The target is a bacterial integrase, with this sequence: MSFDPIAATESAKKVRALRKGKNYKKRTSKLEPFRAEIAKMYTSGASLELIALHLETKHKQYAARSTILRYLHSIGVTRHG

The starting binder is a nanobody, numbered sequentially along its chain: QVQLQESGGGLVQAGGSLRVSCAASGRTSIIETMAWFRQAPGKEREFLAAMDAVGEATYGDSVRGRFTISRDYAKNSVDLQLDGLRPEDTAVYYCAAVQRYLESFGPERFAYWGQGTQVTVSS

In silico complex, binder last:
Amino acid sequence: MSFDPIAATESAKKVRALRKGKNYKKRTSKLEPFRAEIAKMYTSGASLELIALHLETKHKQYAARSTILRYLHSIGVTRHG
Amino acid sequence: QVQLQESGGGLVQAGGSLRVSCAASGRTSIIETMAWFRQAPGKEREFLAAMDAVGEATYGDSVRGRFTISRDYAKNSVDLQLDGLRPEDTAVYYCAAVQRYLESFGPERFAYWGQGTQVTVSS
């Protein structure tokens, strides 16, 4: 008997748990440690270029303006205008 | 590339208040830190206050509790509210700016300077 139904069931449970964990547990953005600063700057009217410069010069964290904007949208931060 | 223009200086009585303003023009979208300095005759420029891109303020020891810095990103301006003025506060007040985060605020750290505005405090 080459098939082990107990082992196969355990493997399927592990795969399901990993997929559920992966699908449920979204990857944390590299920008998450700076969430408060980014949100405050953005809602105060700072340009995306300025936010990128601040992250680079204070935190040595490099991110394109598009990446910063996507992050802001992902955490529900917008500004009128 | 960046021009700074101070305004709001003048003559005020001791104990009075004054607001000085600094407007930036030119390539203003990436000004990280704005600051105020002053220089009395025969003295070195003295750091008063700075505000970074996050809105965090730092004050010089001589003015802590009396002066308040604020920044308007839409107008690219920084104001300094001067309260409890004394005759020894008489000086030319200078606005300064730089395109990077700073941990220390020596005058040599700043790339752009205004022409200054005179504040005179009478007894």

All structures and changes in binding described here are computed predictions, not measurements.

What happens when the binder takes Ser29Thr and Glu32Thr in CDR1, along with Tyr101Leu in CDR3? The mutant scores far below the starting design, which remains the current lead. In the lead, Ser29 hydrogen-bonds to the target's Ser47 and Glu49, and Glu32 to its His54. Binder Tyr101 lies against target Thr57 and Lys58, with a backbone hydrogen bond to Thr57. The mutant cannot be placed reliably on the target, and no single replacement can be blamed.

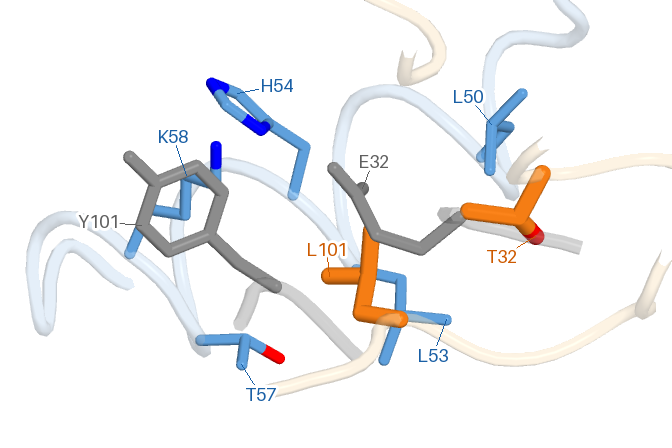
Tyr101Leu and Glu32Thr, with old side chains in gray, new ones in orange, and target residues including His54, Thr57 and Lys58 in blue. These views use one predicted model apiece and draw its polar contacts as dashes; the text counts only contacts that most of the models share.

How does the binder fare with Ile30Gly and Glu32Tyr? It scores about level with the current lead, and neither replacement is kept. Glycine gives up Ile30's packing against target Glu49, while tyrosine preserves the hydrogen bond to target His54 and extends its packing to Leu53 and Thr57. Elsewhere, binder Ser29, Val54 and Arg100 lose contacts, though Ser29 now rests against Glu49. The ring's wider reach may offset the losses.

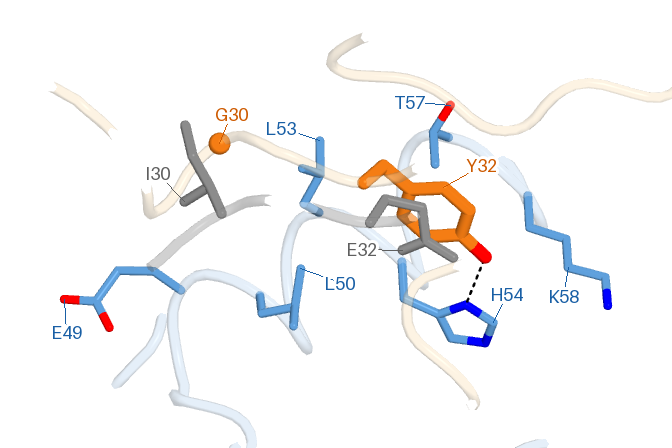
Glu32Tyr and Ile30Gly beside target Glu49, Leu53, His54 and Thr57.

What comes of combining Ser29Arg, Glu32Thr and Arg100Lys? By the score, this mutant is far inferior to the lead. The original residues engage target Ser47, Glu49, His54 and Thr57, and no dependable binding mode emerges without them. Glu32Thr recurs here, and threonine may be too short to reach His54, but its effect is not isolated.

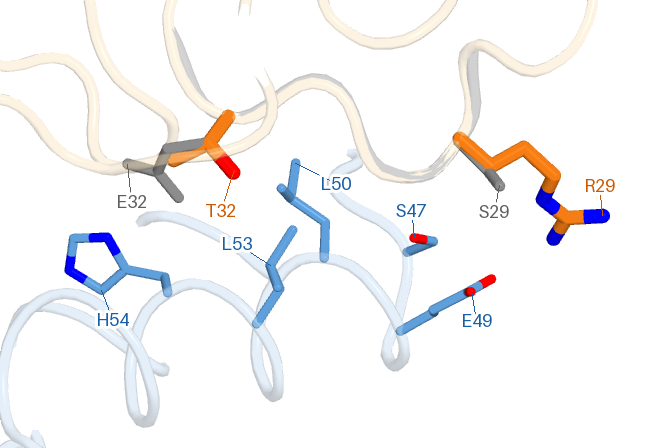
Ser29Arg and Glu32Thr, laid onto the lead's pose near target Ser47, Glu49 and His54.

Does Gly55Ala in CDR2 make a difference? The score is essentially unchanged, so the lead stands. Glycine and alanine both just graze target Lys40. Binder Ala53 picks up packing against target His54, while Ser29 loses its backbone hydrogen bond to target Ser47. This edge of the interface seems to have room for a methyl group.

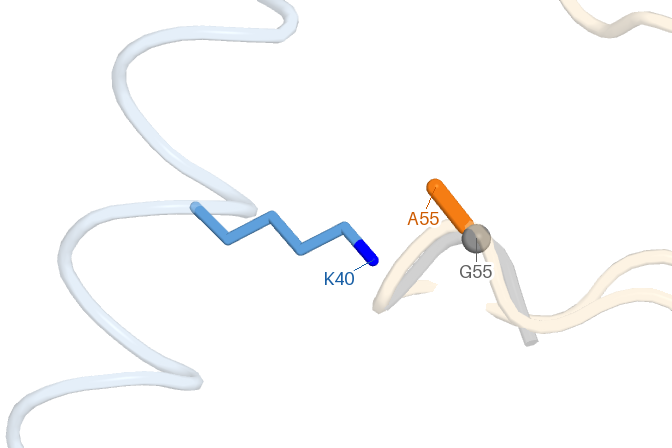
Gly55Ala next to target Lys40.

What if three consecutive CDR1 residues change, through Ser29Asn, Ile30Thr and Ile31Arg? The result scores far below the current lead. Ser29 and Ile30 both meet target Glu49 in the lead, and Ile31 only brushes target Leu50. Exchanging both isoleucines for polar residues could unsettle the loop, but the mutant's placement is too uncertain to show this.

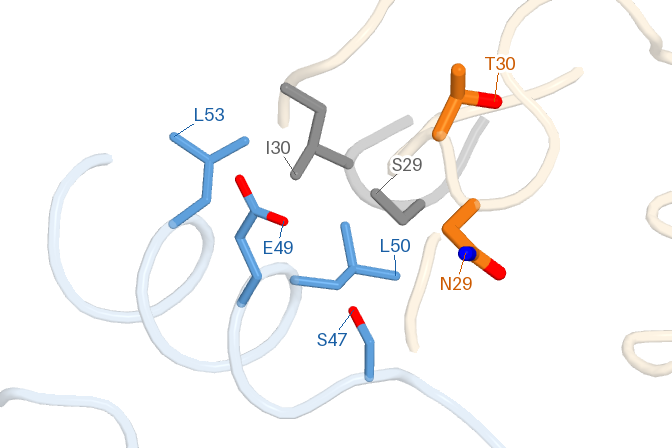
Ile30Thr and Ser29Asn with target Ser47, Glu49, Leu50 and Leu53.

How does Tyr101Arg do on its own? It is inferior by the score, and tyrosine stays. The packing against target Thr57 and Lys58 gives way to a complex with no well-defined arrangement. An aromatic ring can lie along the hydrocarbon part of a lysine, whereas arginine probably fits less well and brings a like charge near Lys58.

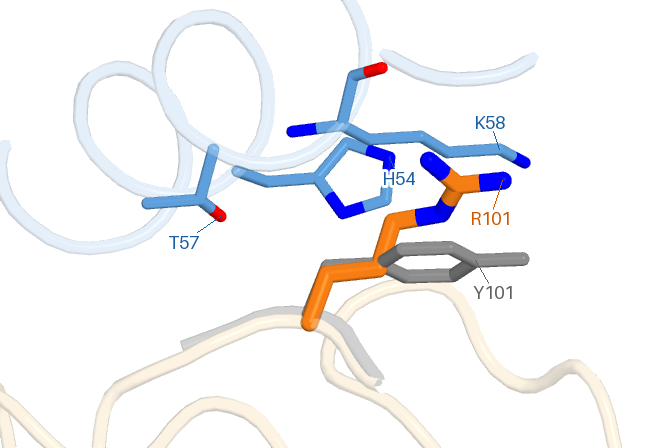
Tyr101Arg, superimposed on the lead's pose beside target His54, Thr57 and Lys58.

What does Ile30Leu do? It roughly ties with the lead and is not carried forward. Leucine keeps the contact with target Glu49 and also reaches Leu53. Binder Ala53 gains packing against target His54, and Ser29 loses its backbone bond to target Ser47. A little more hydrophobic contact at position 30 apparently brings no net benefit.

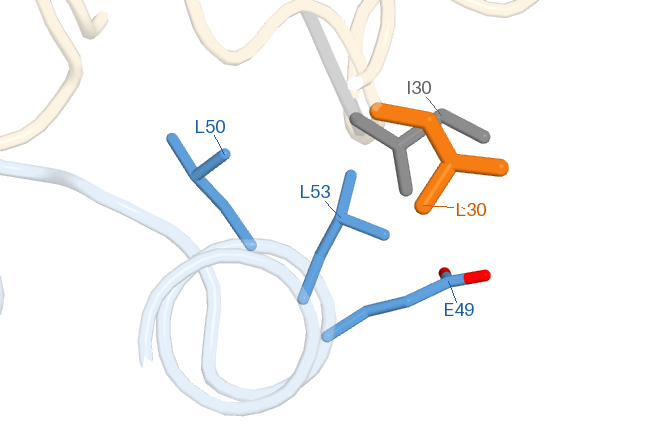
Ile30Leu near target Glu49, Leu50 and Leu53.

Where do Ile30Lys, Glu32Met and Val54Glu leave the binder? They leave it scoring far below the lead, with no trustworthy position on the target. In the lead, Val54 of CDR2 sits against target Glu37, Met41 and His54, so a glutamate there might be repelled by Glu37. Methionine is also poorly suited to take over Glu32's hydrogen bond to His54. Either effect could mask whatever lysine does near target Glu49.

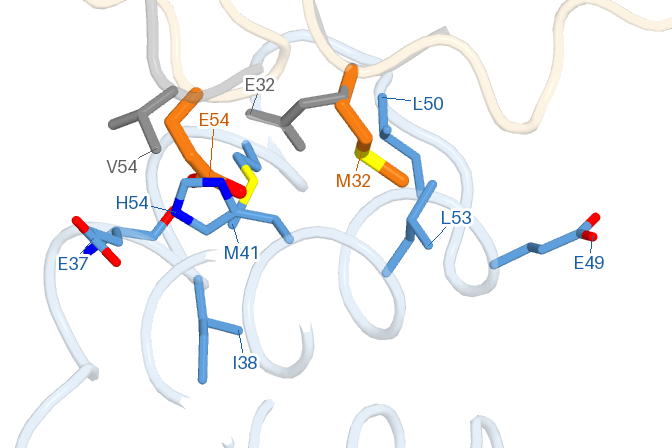
Val54Glu and Glu32Met, laid onto the lead's pose with target Glu37, Met41, Leu53 and His54.

What is the effect of Ile30Asp alone? This mutant scores below the current lead. Isoleucine rests against target Glu49, and aspartate would set a negative charge beside that carboxylate. Repulsion is a reasonable inference, since leucine is tolerated here, although the mutant's own contacts cannot be assigned with confidence.

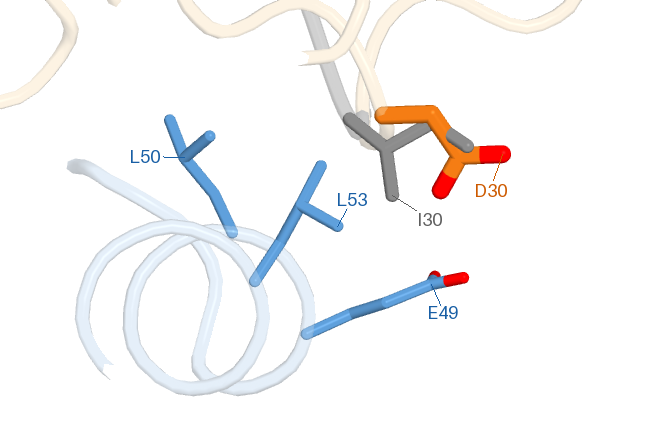
Ile30Asp, overlaid on the lead's pose near target Glu49, Leu50 and Leu53.

How does the binder respond to Arg100Ser in CDR3? By the score, it becomes inferior to the lead. Arg100 leans on target Thr57, and with serine the complex is no longer reliably modelled. The short side chain may fail to supply that packing, or may support the loop less well.

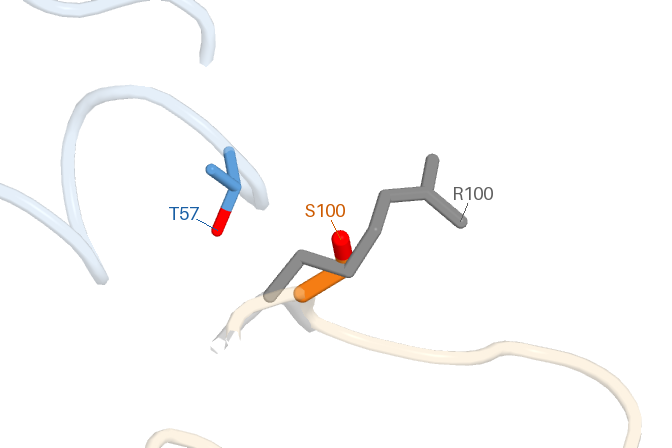
Arg100Ser, placed on the lead's pose beside target Thr57.

What follows from Ile30Tyr, Gly55Glu and Tyr101Glu together? The mutant is far inferior by the score, and its binding geometry is unresolved. In the lead, Gly55 is near target Lys40 and Tyr101 touches target Lys58, so glutamates might look complementary. Any such attraction seems to be outweighed, perhaps by the loss of the ring at 101 or by added bulk at 30, next to target Glu49.

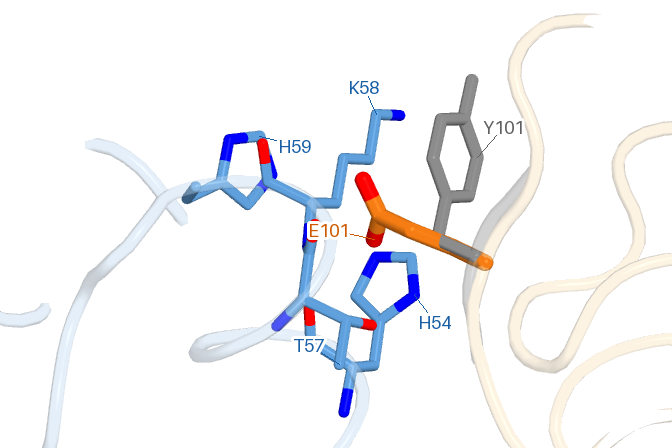
Tyr101Glu, laid onto the lead's pose with target His54, Thr57, Lys58 and His59.

What about pairing Gln99Ile with Tyr101Asn? The pair scores far below the lead and yields no convincing complex. Gln99 makes only glancing contact with target Leu53, whereas Tyr101 covers target Thr57 and Lys58. The small, polar asparagine is therefore the likelier cause, though isoleucine may contribute.

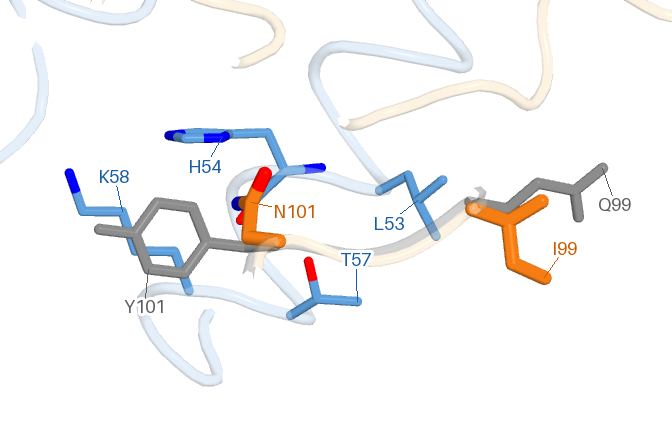
Tyr101Asn and Gln99Ile, superimposed on the lead's pose near target Leu53, His54, Thr57 and Lys58.

What does Glu32His do by itself? It scores above the starting design and becomes the current lead. Like glutamate, histidine hydrogen-bonds to target His54 and packs against it, but it also reaches target Leu53. The gain comes despite the loss of binder Ser29's backbone bond to target Ser47. A compact polar ring plausibly suits this partly polar, partly hydrophobic patch. Tyrosine makes similar contacts without a net gain, but that mutant also carries Ile30Gly.

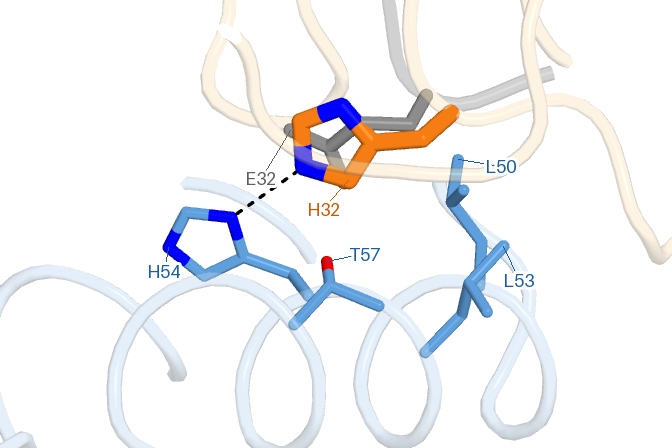
Glu32His among target Leu50, Leu53, His54 and Thr57.

With His32 in place, how does Tyr101Gln fare? It scores far below the new lead and is dropped. Glutamine touches target Lys58 and even hydrogen-bonds to it, but tyrosine's packing and backbone bond to target Thr57 are gone. Binder Arg100 also leaves Thr57, and Ser29 loses its hydrogen bond to target Glu49. The ring thus seems to help seat CDR3 on Thr57, a role that a new polar contact does not fill.

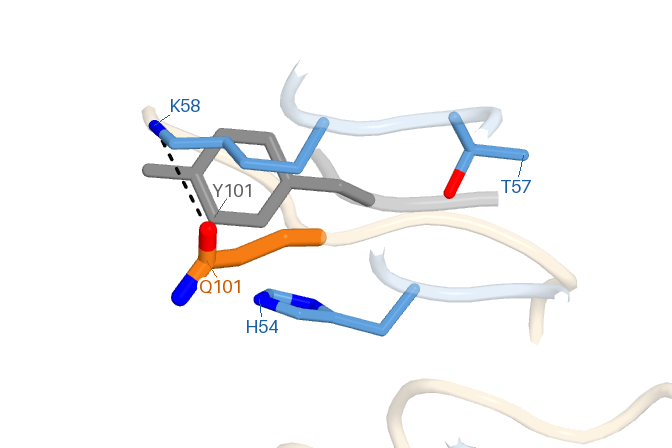
Tyr101Gln with target His54, Thr57 and Lys58.

What results from Val54Tyr together with Arg100Ser? The combination is far inferior to the lead by the score, and how it would sit on the target is unclear. Val54 nestles against target Met41 and His54, where tyrosine may be too large. However, Arg100Ser, which alters a residue touching target Thr57, is unfavorable alone in the starting design, so tyrosine's share is uncertain.

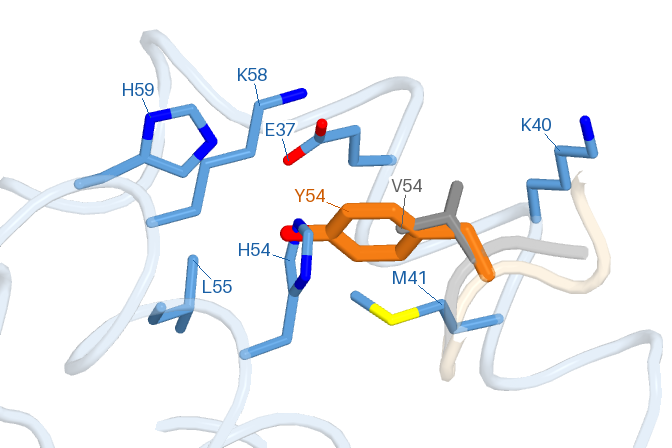
Val54Tyr, overlaid on the lead's pose among target Glu37, Met41, His54 and Lys58.

How do Ile30Arg, Gln99Leu and Ser104Asp work out? The mutant is superior by the score, and all three pass into the current lead. In the preceding lead, Ile30 only skims target Leu53, whereas arginine packs against both Leu53 and Glu49 and forms a salt bridge with Glu49. Leu99, like glutamine before it, just brushes target Leu53 and Thr57, and position 104 has no lasting target contact in either form.

The salt bridge is the most plausible source of the gain and agrees with the poor showing of aspartate at 30. Still, arginine is not tested alone, and the mutant carrying lysine there does badly, possibly because of its other replacements.

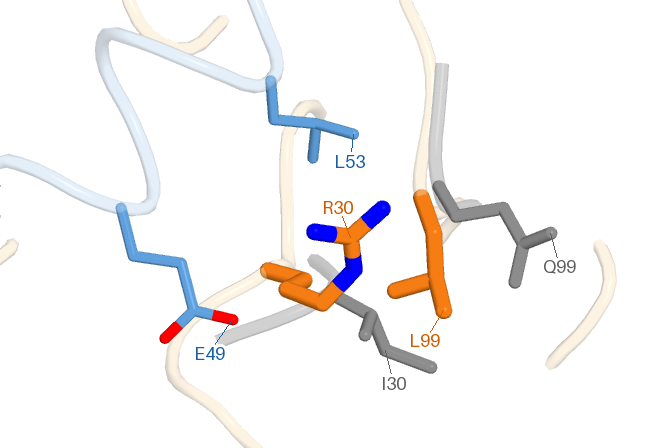
Ile30Arg and Gln99Leu beside target Glu49 and Leu53.

What happens when Gly55Ala is made in this background, along with Arg109Glu? The mutant scores above the current lead and takes its place. Gly55 has no persistent target contact here, while alanine lightly touches target Lys40 and Ser44. Binder Tyr73, in the framework, gains packing against target Ser44, Gly45 and Ala46. Position 109 makes no steady contact before or after. The binder may settle a little differently, but Gly55Ala alone is neutral in the starting design, and the contacts do not reveal which replacement is responsible.

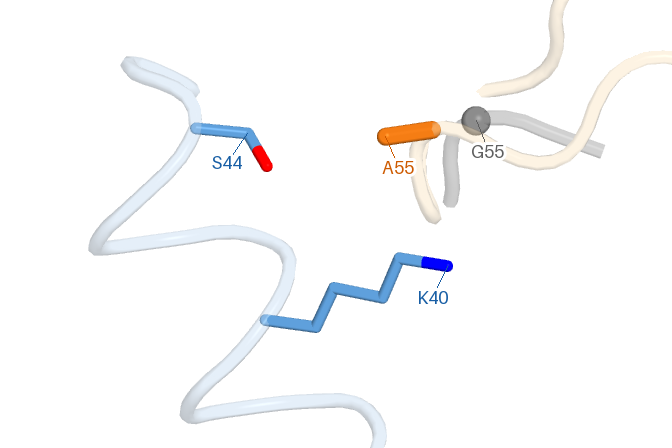
Gly55Ala near target Lys40 and Ser44.

This mutant is the best design overall. It carries Ile30Arg, Glu32His, Gly55Ala, Gln99Leu, Ser104Asp and Arg109Glu, scores far above the start, and has a confidently predicted interface. Its sequence is: QVQLQESGGGLVQAGGSLRVSCAASGRTSRIHTMAWFRQAPGKEREFLAAMDAVAEATYGDSVRGRFTISRDYAKNSVDLQLDGLRPEDTAVYYCAAVLRYLEDFGPEEFAYWGQGTQVTVSS

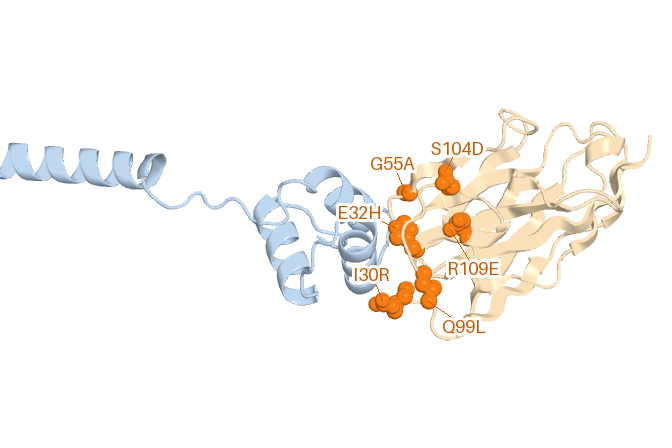
The whole final complex, with the target in pale blue, the binder in pale orange, and side chains that differ from the start as orange spheres.

Against this target, the predictions favor a binder that covers the helical surface from Glu49 to Lys58. In CDR1, they favor a hydrogen-bonding ring at 32, with histidine the best supported, against target His54. They probably also favor a long, positive arginine at 30, which joins Ser29 in engaging target Glu49. In CDR3, they favor keeping Arg100 against target Thr57 and the aromatic Tyr101 across Thr57 and Lys58.

The rest of the modelled interface relies on small hydrophobic side chains in CDR2, with Ala53 on target Leu50 and Val54 among target Glu37, Met41 and His54. Binder Glu56 forms a salt bridge with target Lys40, and Tyr73 covers target Ser44 to Ala46 and Leu50, though positions 53, 56 and 73 are never varied.

For predicted binding, the clearest things to avoid are an acidic residue at 30, shortening Arg100 to serine, and giving up the ring at 101, even for a side chain that can hydrogen-bond to target Lys58. Threonine at 32 and an acidic or bulky residue at 54 also look unfavorable, but that evidence comes only from mutants with several replacements.